Designing a minibinder against a STAS domain-containing protein

The target is a STAS domain-containing protein from unclassified Acidobacteriota.

Target sequence: MTGLTWLRRRGPWHIETRSMADWQILQVRGKFVSGEPHKRFLEAADGLLQSGARRVVVDLTESLLADDSVASAATEVYHKAREKGVEIRFIVQPGQAGGYYHMAGLEMTIPTFSRLNGAIEI

Starting binder: SIEVEEIETKTPGTKTRVIIVSYRKGKKIVVQIRIVIKSGDEEEVLTLDTEVKSKKKLEKFKAVARMVARDPKKMPIAYAQFAKLMQ

Here is the predicted structure of the unmutated complex.
Amino acid sequence: MTGLTWLRRRGPWHIETRSMADWQILQVRGKFVSGEPHKRFLEAADGLLQSGARRVVVDLTESLLADDSVASAATEVYHKAREKGVEIRFIVQPGQAGGYYHMAGLEMTIPTFSRLNGAIEI
Amino acid sequence: SIEVEEIETKTPGTKTRVIIVSYRKGKKIVVQIRIVIKSGDEEEVLTLDTEVKSKKKLEKFKAVARMVARDPKKMPIAYAQFAKLMQ
């Protein structure tokens, strides 16, 4: 593999960071619920924002089990990215995570896409 | 010539393995790094593959990898530094 990848996992959930063109892709798989998954996601996102990343995509399409912490986490990460002048986009599809994301109305504020190819438009 | 550096360290509750492979390819140097950190049931794997133009820059990549070997809690810092060096 060419590039830079950082996989973090514990049991049935994973957080992965990878470079793709000039985007950093942060992907969550499995559980995105309150507690450790939520905490570790925020830590990973914060690390990317502090790293000097200029363009970040958060991919939630593989988060199969979720609760309303998805909305608070997305909101927090979006605002932090805006404070640092980092372009950030989210990929969301129908499902538990998407449901909480939409119920919070986040697509009205946060650039939201249904597929990675659309989110990193070249 | 291919150069392989491997470091394995243990701290309370954590085992870290760092592998650094480098070799010349024409006027460039290929750098391949793998870092694996295991703590209880948690695992982190960083994989890097890139090309650099100088030994000076190669040593910067090695220094970042060695930093994690000494202090695995610095993996987030290392990821950021690797990303910056690859630009």
């Amino acid at each position: 593999m060419t590039g830079l990848t950082w996989l973090r996992r514990r049991g049935p959930w994973h957080i992965e960071t990878r470079s793709m063109a000039d985007w950093q892709i942060l992907q969550v798989r499995g559980k995105f619920v309150s507690g450790e998954p939520h905490k570790r996601f925020l830590e990973a996102a914060d690390g990317l924002l502090q790293s000097g990343a200029r363009r970040v995509v958060v991919d939630l399409t593989e988060s199969l089990l979720a609760d309303d912490s998805v909305a608070s986490a997305a909101t927090e990460v979006y605002h932090k990215a805006r404070e640092k002048g980092v372009e950030i986009r989210f990929i969301v599809q129908p499902g538990q995570a998407g449901g909480y994301y939409h119920m919070a109305g986040l697509e009205m504020t946060i650039p939201t896409f249904s597929r990675l190819n659309g989110a990193i438009e070249i | 010539s291919i150069e392989v550096e491997e470091i394995e360290t243990k701290t309370p509750g954590t085992k870290t393995r760092v592998i650094i492979v480098s070799y010349r390819k024409g006027k460039k140097i290929v750098v391949q790094i793998r870092i694996v950190i295991k703590s209880g049931d948690e695992e982190e794997v960083l994989t890097l593959d890139t090309e650099v133009k100088s030994k000076k820059k190669l040593e910067k990549f090695k220094a970042v990898a060695r930093m994690v070997a000494r202090d695995p809690k610095k993996m987030p810092i290392a990821y950021a530094q690797f990303a910056k060096l690859m630009q």

All structures and binding outcomes here are computed predictions, not experimental measurements.

1. Problem: Binder Met75 rests against target Trp6. What does p.Met75Tyr do? Solution: The change is predicted to be deleterious, and the starting design remains the current lead. The candidate cannot be placed reliably on the target; perhaps a rigid ring fits here less easily than flexible methionine.

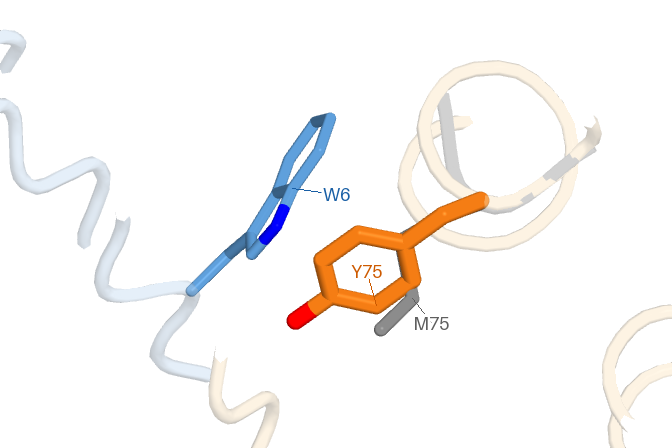
The p.Met75Tyr change overlaid on the earlier pose near target Trp6, with the old side chain gray, the new one orange and the target blue. These views use one predicted model apiece and draw its polar contacts as dashes; only those that persist from model to model count as bonds in the text.

2. Problem: Binder Pro76 also touches target Trp6. How does p.Pro76Leu fare? Solution: It is predicted to be neutral and is not kept. Leucine retains that contact and reaches target Gly47, which apparently adds little.

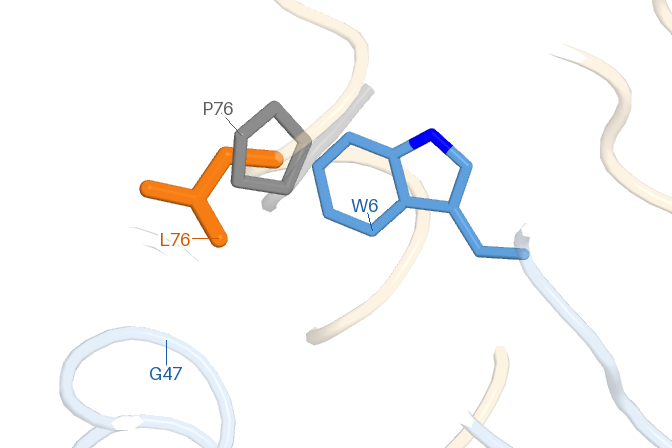
The p.Pro76Leu change beside target Trp6 and Gly47.

3. Problem: Binder Asp49 hydrogen-bonds to target Gly3, backbone to backbone. What follows from p.Asp49Phe? Solution: The modelled interface holds steady, and the current lead stays. Phenylalanine keeps the bond and meets target Met1. A main-chain pairing probably depends little on this side chain.

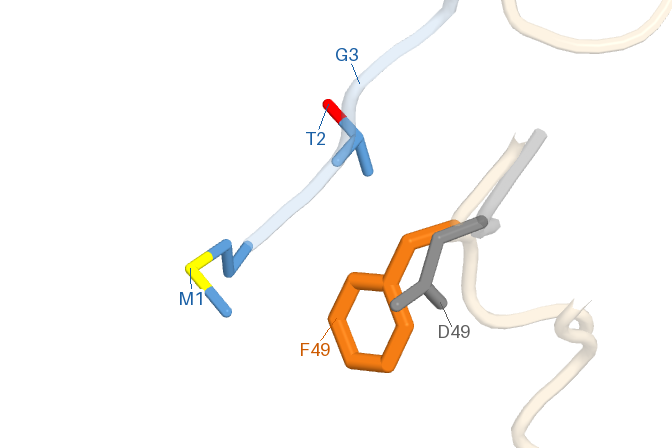
The p.Asp49Phe change with target Met1, Thr2 and Gly3.

4. Problem: Binder Leu46 lies against target Leu4. What happens with p.Leu46Phe? Solution: This candidate is a poorer predicted binder and is dropped. No dependable arrangement emerges, so poor accommodation of the ring is only a guess.

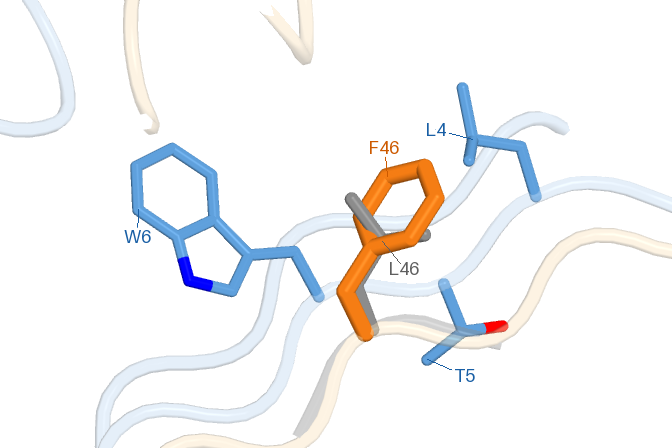
The p.Leu46Phe change on the earlier pose, near target Leu4, Thr5 and Trp6.

5. Problem: Binder Glu42 forms salt bridges with target Arg10 and Arg40 but sits near target Glu36. What does the charge reversal p.Glu42Arg bring? Solution: It is predicted to be tolerated, without displacing the current lead. Arginine still touches target Arg10, now pairing with target Glu36 while facing target Arg40. Attraction and repulsion seem to trade places.

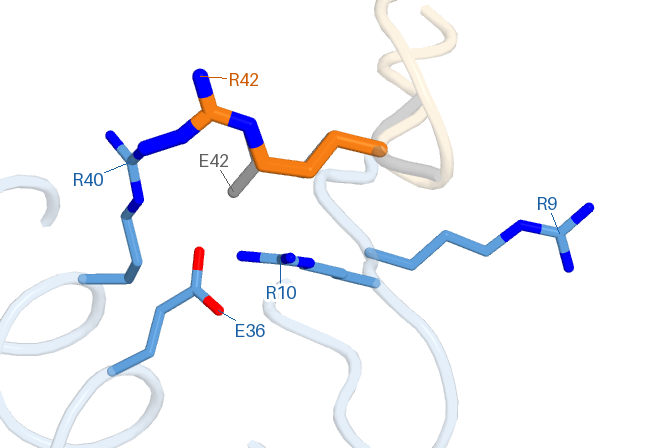
The p.Glu42Arg change among target Arg10, Glu36 and Arg40.

6. Problem: What if p.Leu46Arg puts a charge where the binder meets target Leu4? Solution: The computed effect is neutral, and leucine stays. The binder shifts, bringing its Arg46 against target Trp6 and its Val4 against target Leu116 and Asn117, while its Asp41 loses target Arg10. These gains and losses may cancel.

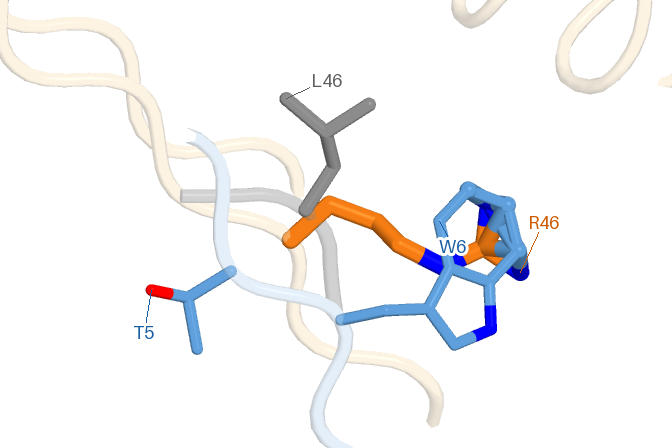
The p.Leu46Arg change near target Thr5 and Trp6, with the old binder overlaid on the new pose.

7. Problem: Binder Glu42 pairs with target Arg10 and Arg40, and binder Asp49 with the backbone of target Gly3. What comes of removing both charges with p.Glu42Gln/p.Asp49Asn? Solution: The modelled interface improves, making this candidate the current lead. Binder Gln42 touches target Arg10 without salt bridges, and binder Asn49 keeps the backbone bond. The binder repositions, its Arg17 pairing with target Glu62 and its Val21 meeting target Met20. Relief of repulsion from target Glu36 may contribute, but neither change can be credited alone.

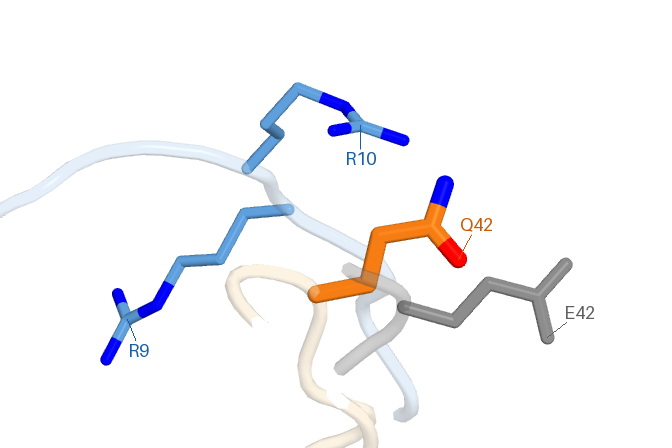
The p.Glu42Gln change near target Arg9 and Arg10, with the old binder overlaid on the new pose.

8. Problem: Binder Arg17, on the second strand, hydrogen-bonds to target Thr61 and pairs with target Glu62. Does p.Arg17Lys matter? Solution: It is predicted to be beneficial and is carried forward. Lysine keeps only the salt bridge, while binder Gln32 gains a hydrogen bond to the backbone of target Ala21. The smaller cation may let the sheet settle differently.

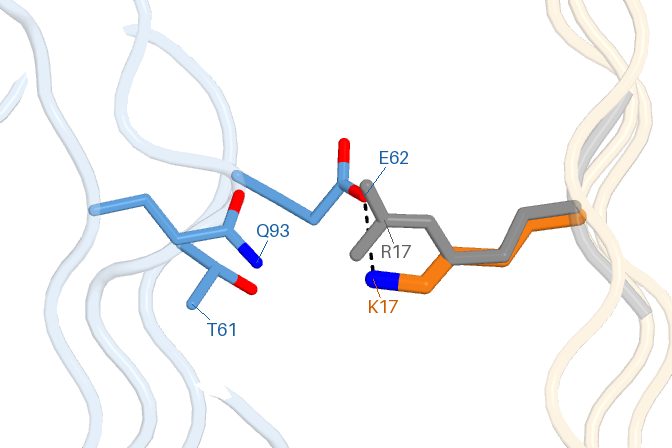
The p.Arg17Lys change with target Thr61, Glu62 and Gln93.

9. Problem: Binder Val4, on the first strand, contacts target Asn117 and Ile120. What is the effect of p.Val4Gly? Solution: The change is computed to be favorable and joins the current lead. Glycine only grazes target Arg115 and Asn117, but binder Glu6 and Ile2 now rest against those residues, respectively. Removing the side chain plausibly lets its neighbors approach.

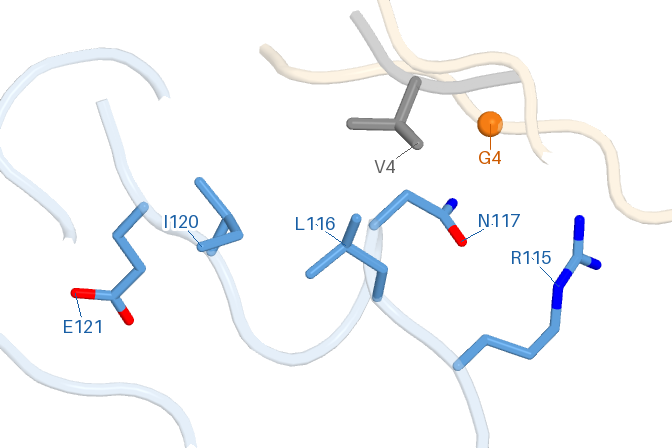
The p.Val4Gly change near target Arg115, Asn117 and Ile120.

10. Problem: Binder Ile2 touches target Asn117, Ile120 and Ile122; binder Gln32 hydrogen-bonds to target Arg18 and Ser19 and touches target Met20. How does p.Ile2Val/p.Gln32Glu compare? Solution: It is a far poorer predicted binder and is discarded. Valine contacts target Ala21 and Ile120, while glutamate keeps target Met20 but forfeits the hydrogen bonds. Binder Val21 and Tyr23 also lose packing. Either change could be responsible.

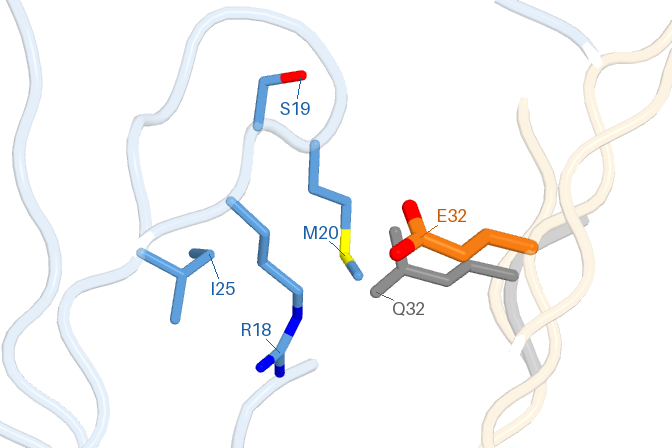
The p.Gln32Glu change with target Arg18, Ser19 and Met20.

11. Problem: Binder Lys38, on the third strand, leans on target Leu64. Where does p.Lys38Arg take the design? Solution: Predicted to be advantageous, it enters the current lead. Arginine instead hydrogen-bonds to the backbone of target Gly11, and binder Asp41 meets target Pro12. The guanidinium group may help secure this target loop.

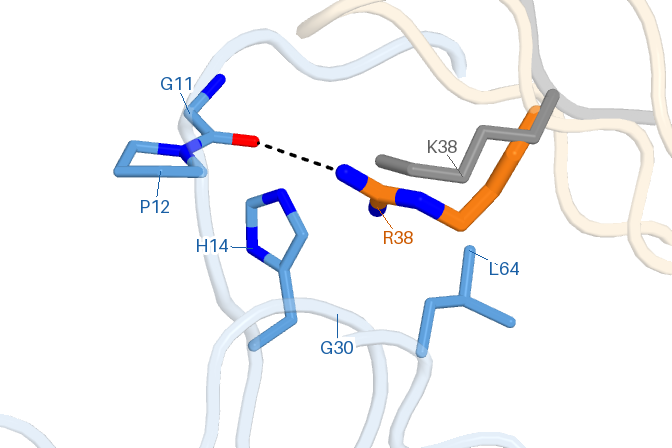
The p.Lys38Arg change near target Gly11, Pro12 and Leu64.

12. Problem: Binder Lys17 lies against target Glu62 in a salt bridge. What does p.Lys17Ala yield? Solution: The modelled interface deteriorates sharply, so lysine stays. No trustworthy placement is found, probably because alanine has neither the charge nor the reach to engage that glutamate.

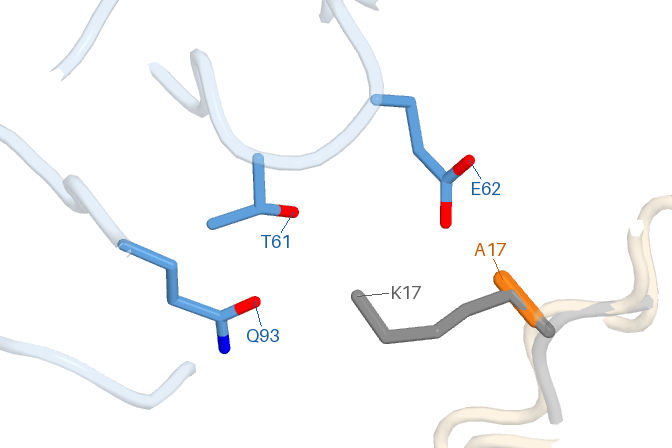
The p.Lys17Ala change on the earlier pose, near target Thr61 and Glu62.

13. Problem: Binder Lys15 and Lys17 both pair with target Glu62, and the former also touches target Leu64. What about p.Lys15Met/p.Lys17Pro? Solution: The pair is predicted to be severely damaging and is rejected. The bound geometry becomes uncertain. Both charges vanish and proline may disrupt the strand, but these effects cannot be separated.

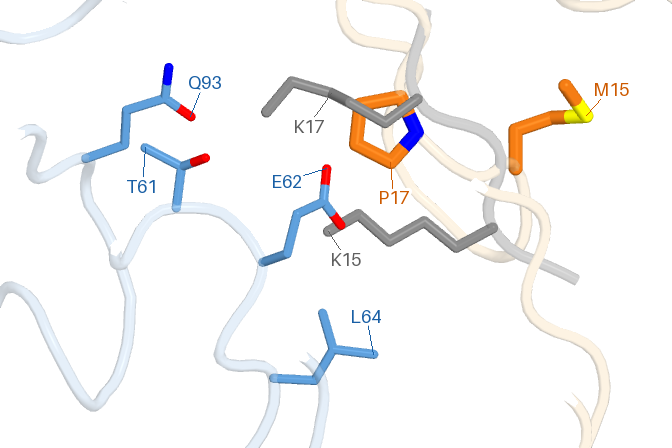
The p.Lys15Met/p.Lys17Pro changes on the earlier pose, near target Glu62 and Leu64.

14. Problem: Binder Leu46 still contacts target Leu4. How is p.Leu46Glu received? Solution: It is computed to be highly unfavorable and is set aside. The complex has no reliable model. A carboxylate probably suits this nonpolar patch poorly, whereas the longer arginine could lie against target Trp6.

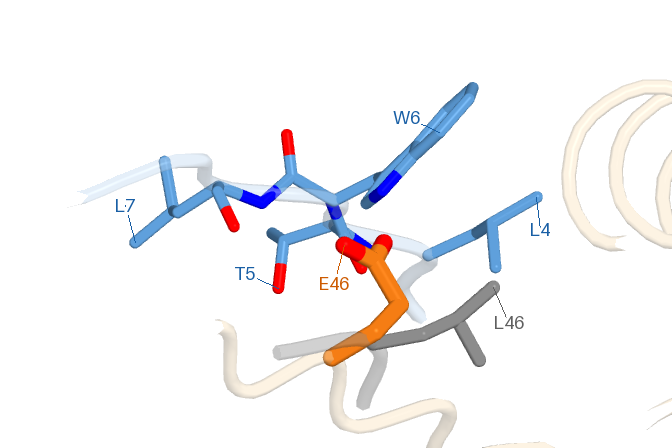
The p.Leu46Glu change on the earlier pose, near target Leu4 and Trp6.

15. Problem: Binder Tyr23 spans target Met20, Ala21 and Ile122. What results from p.Tyr23Thr? Solution: The candidate is a much poorer predicted binder, and tyrosine is retained. Threonine reaches only target Ile122, suggesting that it is too small to cover this hydrophobic surface.

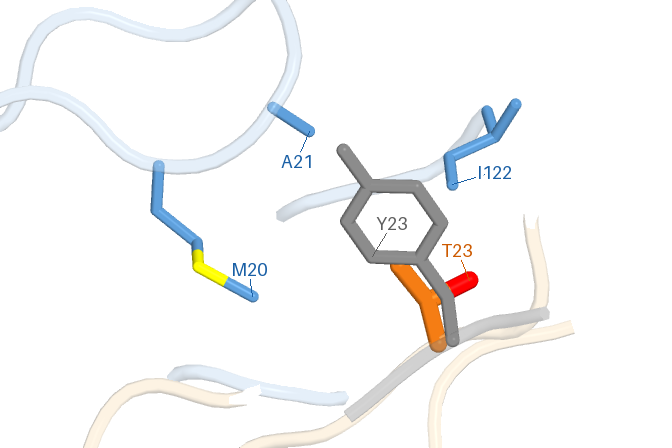
The p.Tyr23Thr change with target Met20, Ala21 and Ile122.

16. Problem: Binder Glu43 pairs its backbone with target Arg9, touches target His14 and forms a salt bridge with target Arg29. What does p.Glu43Trp do? Solution: It is predicted to be strongly deleterious and is not adopted. Tryptophan keeps the backbone bond and rests on target Arg29, while contacts near the binder's N-terminus rearrange. The lost charge pairing is a likely cause.

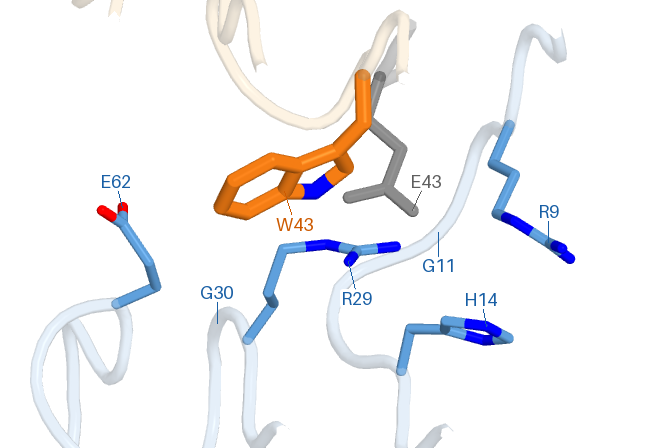
The p.Glu43Trp change among target Arg9, His14 and Arg29.

17. Problem: Binder Glu44 hydrogen-bonds to target Trp6 and lies against target Arg8. How does p.Glu44Met turn out? Solution: The modelled interface deteriorates greatly, and the current lead stands. The candidate finds no convincing position, perhaps because methionine cannot replace the carboxylate as a strong hydrogen-bond acceptor.

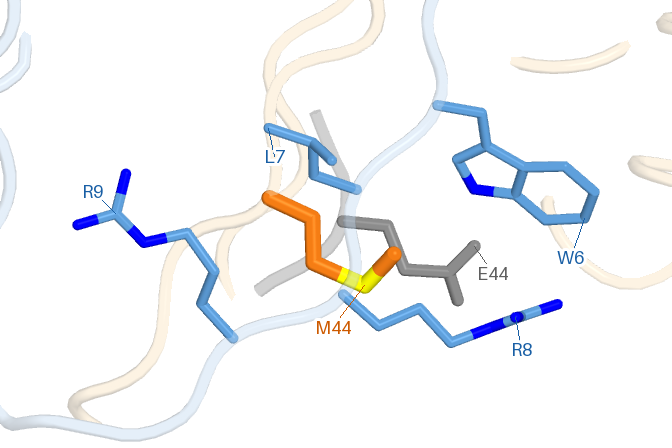
The p.Glu44Met change on the earlier pose, near target Trp6 and Arg8.

18. Problem: Binder Met75 remains against target Trp6. What follows from p.Met75Phe? Solution: The change is computed to be unfavorable and is left behind. Phenylalanine still touches the tryptophan, while binder Glu6 loses its hydrogen bond to target Gln93. The result echoes tyrosine, though local contacts do not explain it.

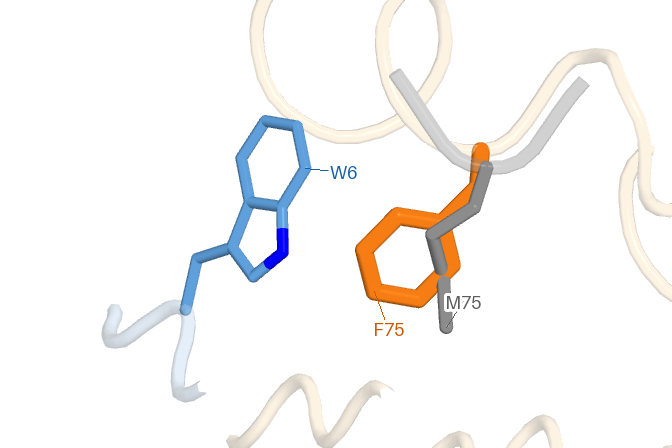
The p.Met75Phe change beside target Trp6.

The best design overall is candidate 11, carrying p.Val4Gly/p.Arg17Lys/p.Lys38Arg/p.Glu42Gln/p.Asp49Asn. It is a far better predicted binder than the starting design, and its interface is modelled with confidence.

Final binder: SIEGEEIETKTPGTKTKVIIVSYRKGKKIVVQIRIVIRSGDQEEVLTLNTEVKSKKKLEKFKAVARMVARDPKKMPIAYAQFAKLMQ

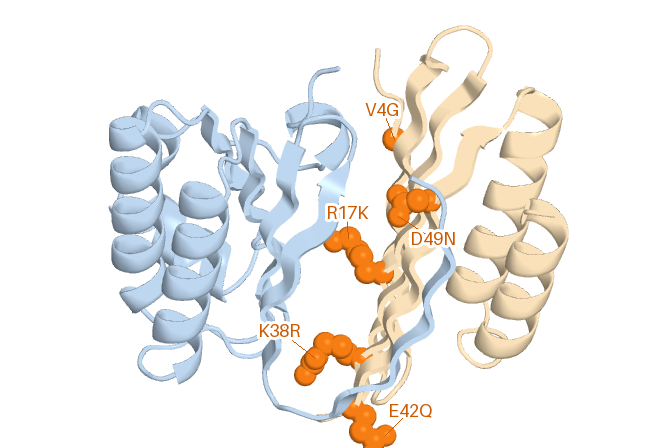
The final complex, with the target pale blue, the binder pale orange and side chains that differ from the start as orange spheres.

What does this target want? The predictions favor a binder strand whose positions 43, 45, 47 and 49 pair backbone to backbone with target Arg9, Leu7, Thr5 and Gly3. Along it, binder Glu43 and Glu44 supply acidic partners for target Arg29 and Trp6. Binder Leu46, Leu48, Met75, Tyr79, Phe82 and Met86 give hydrophobic cover to the patch formed by target Leu4 and Trp6.

Across the sheet, the predictions favor binder lysines at 15 and 17 beside target Glu62, a broad side chain like binder Tyr23 over target Met20, and hydrogen bonds from binder Gln32 and Arg38. They also favor glycine at binder position 4 and, taken together, neutral amides at 42 and 49.

On the binder, they argue against aromatic rings at 43, 46 and 75, an acid at 46, methionine at 44, a small residue at 23, and loss of the positive charge at 17.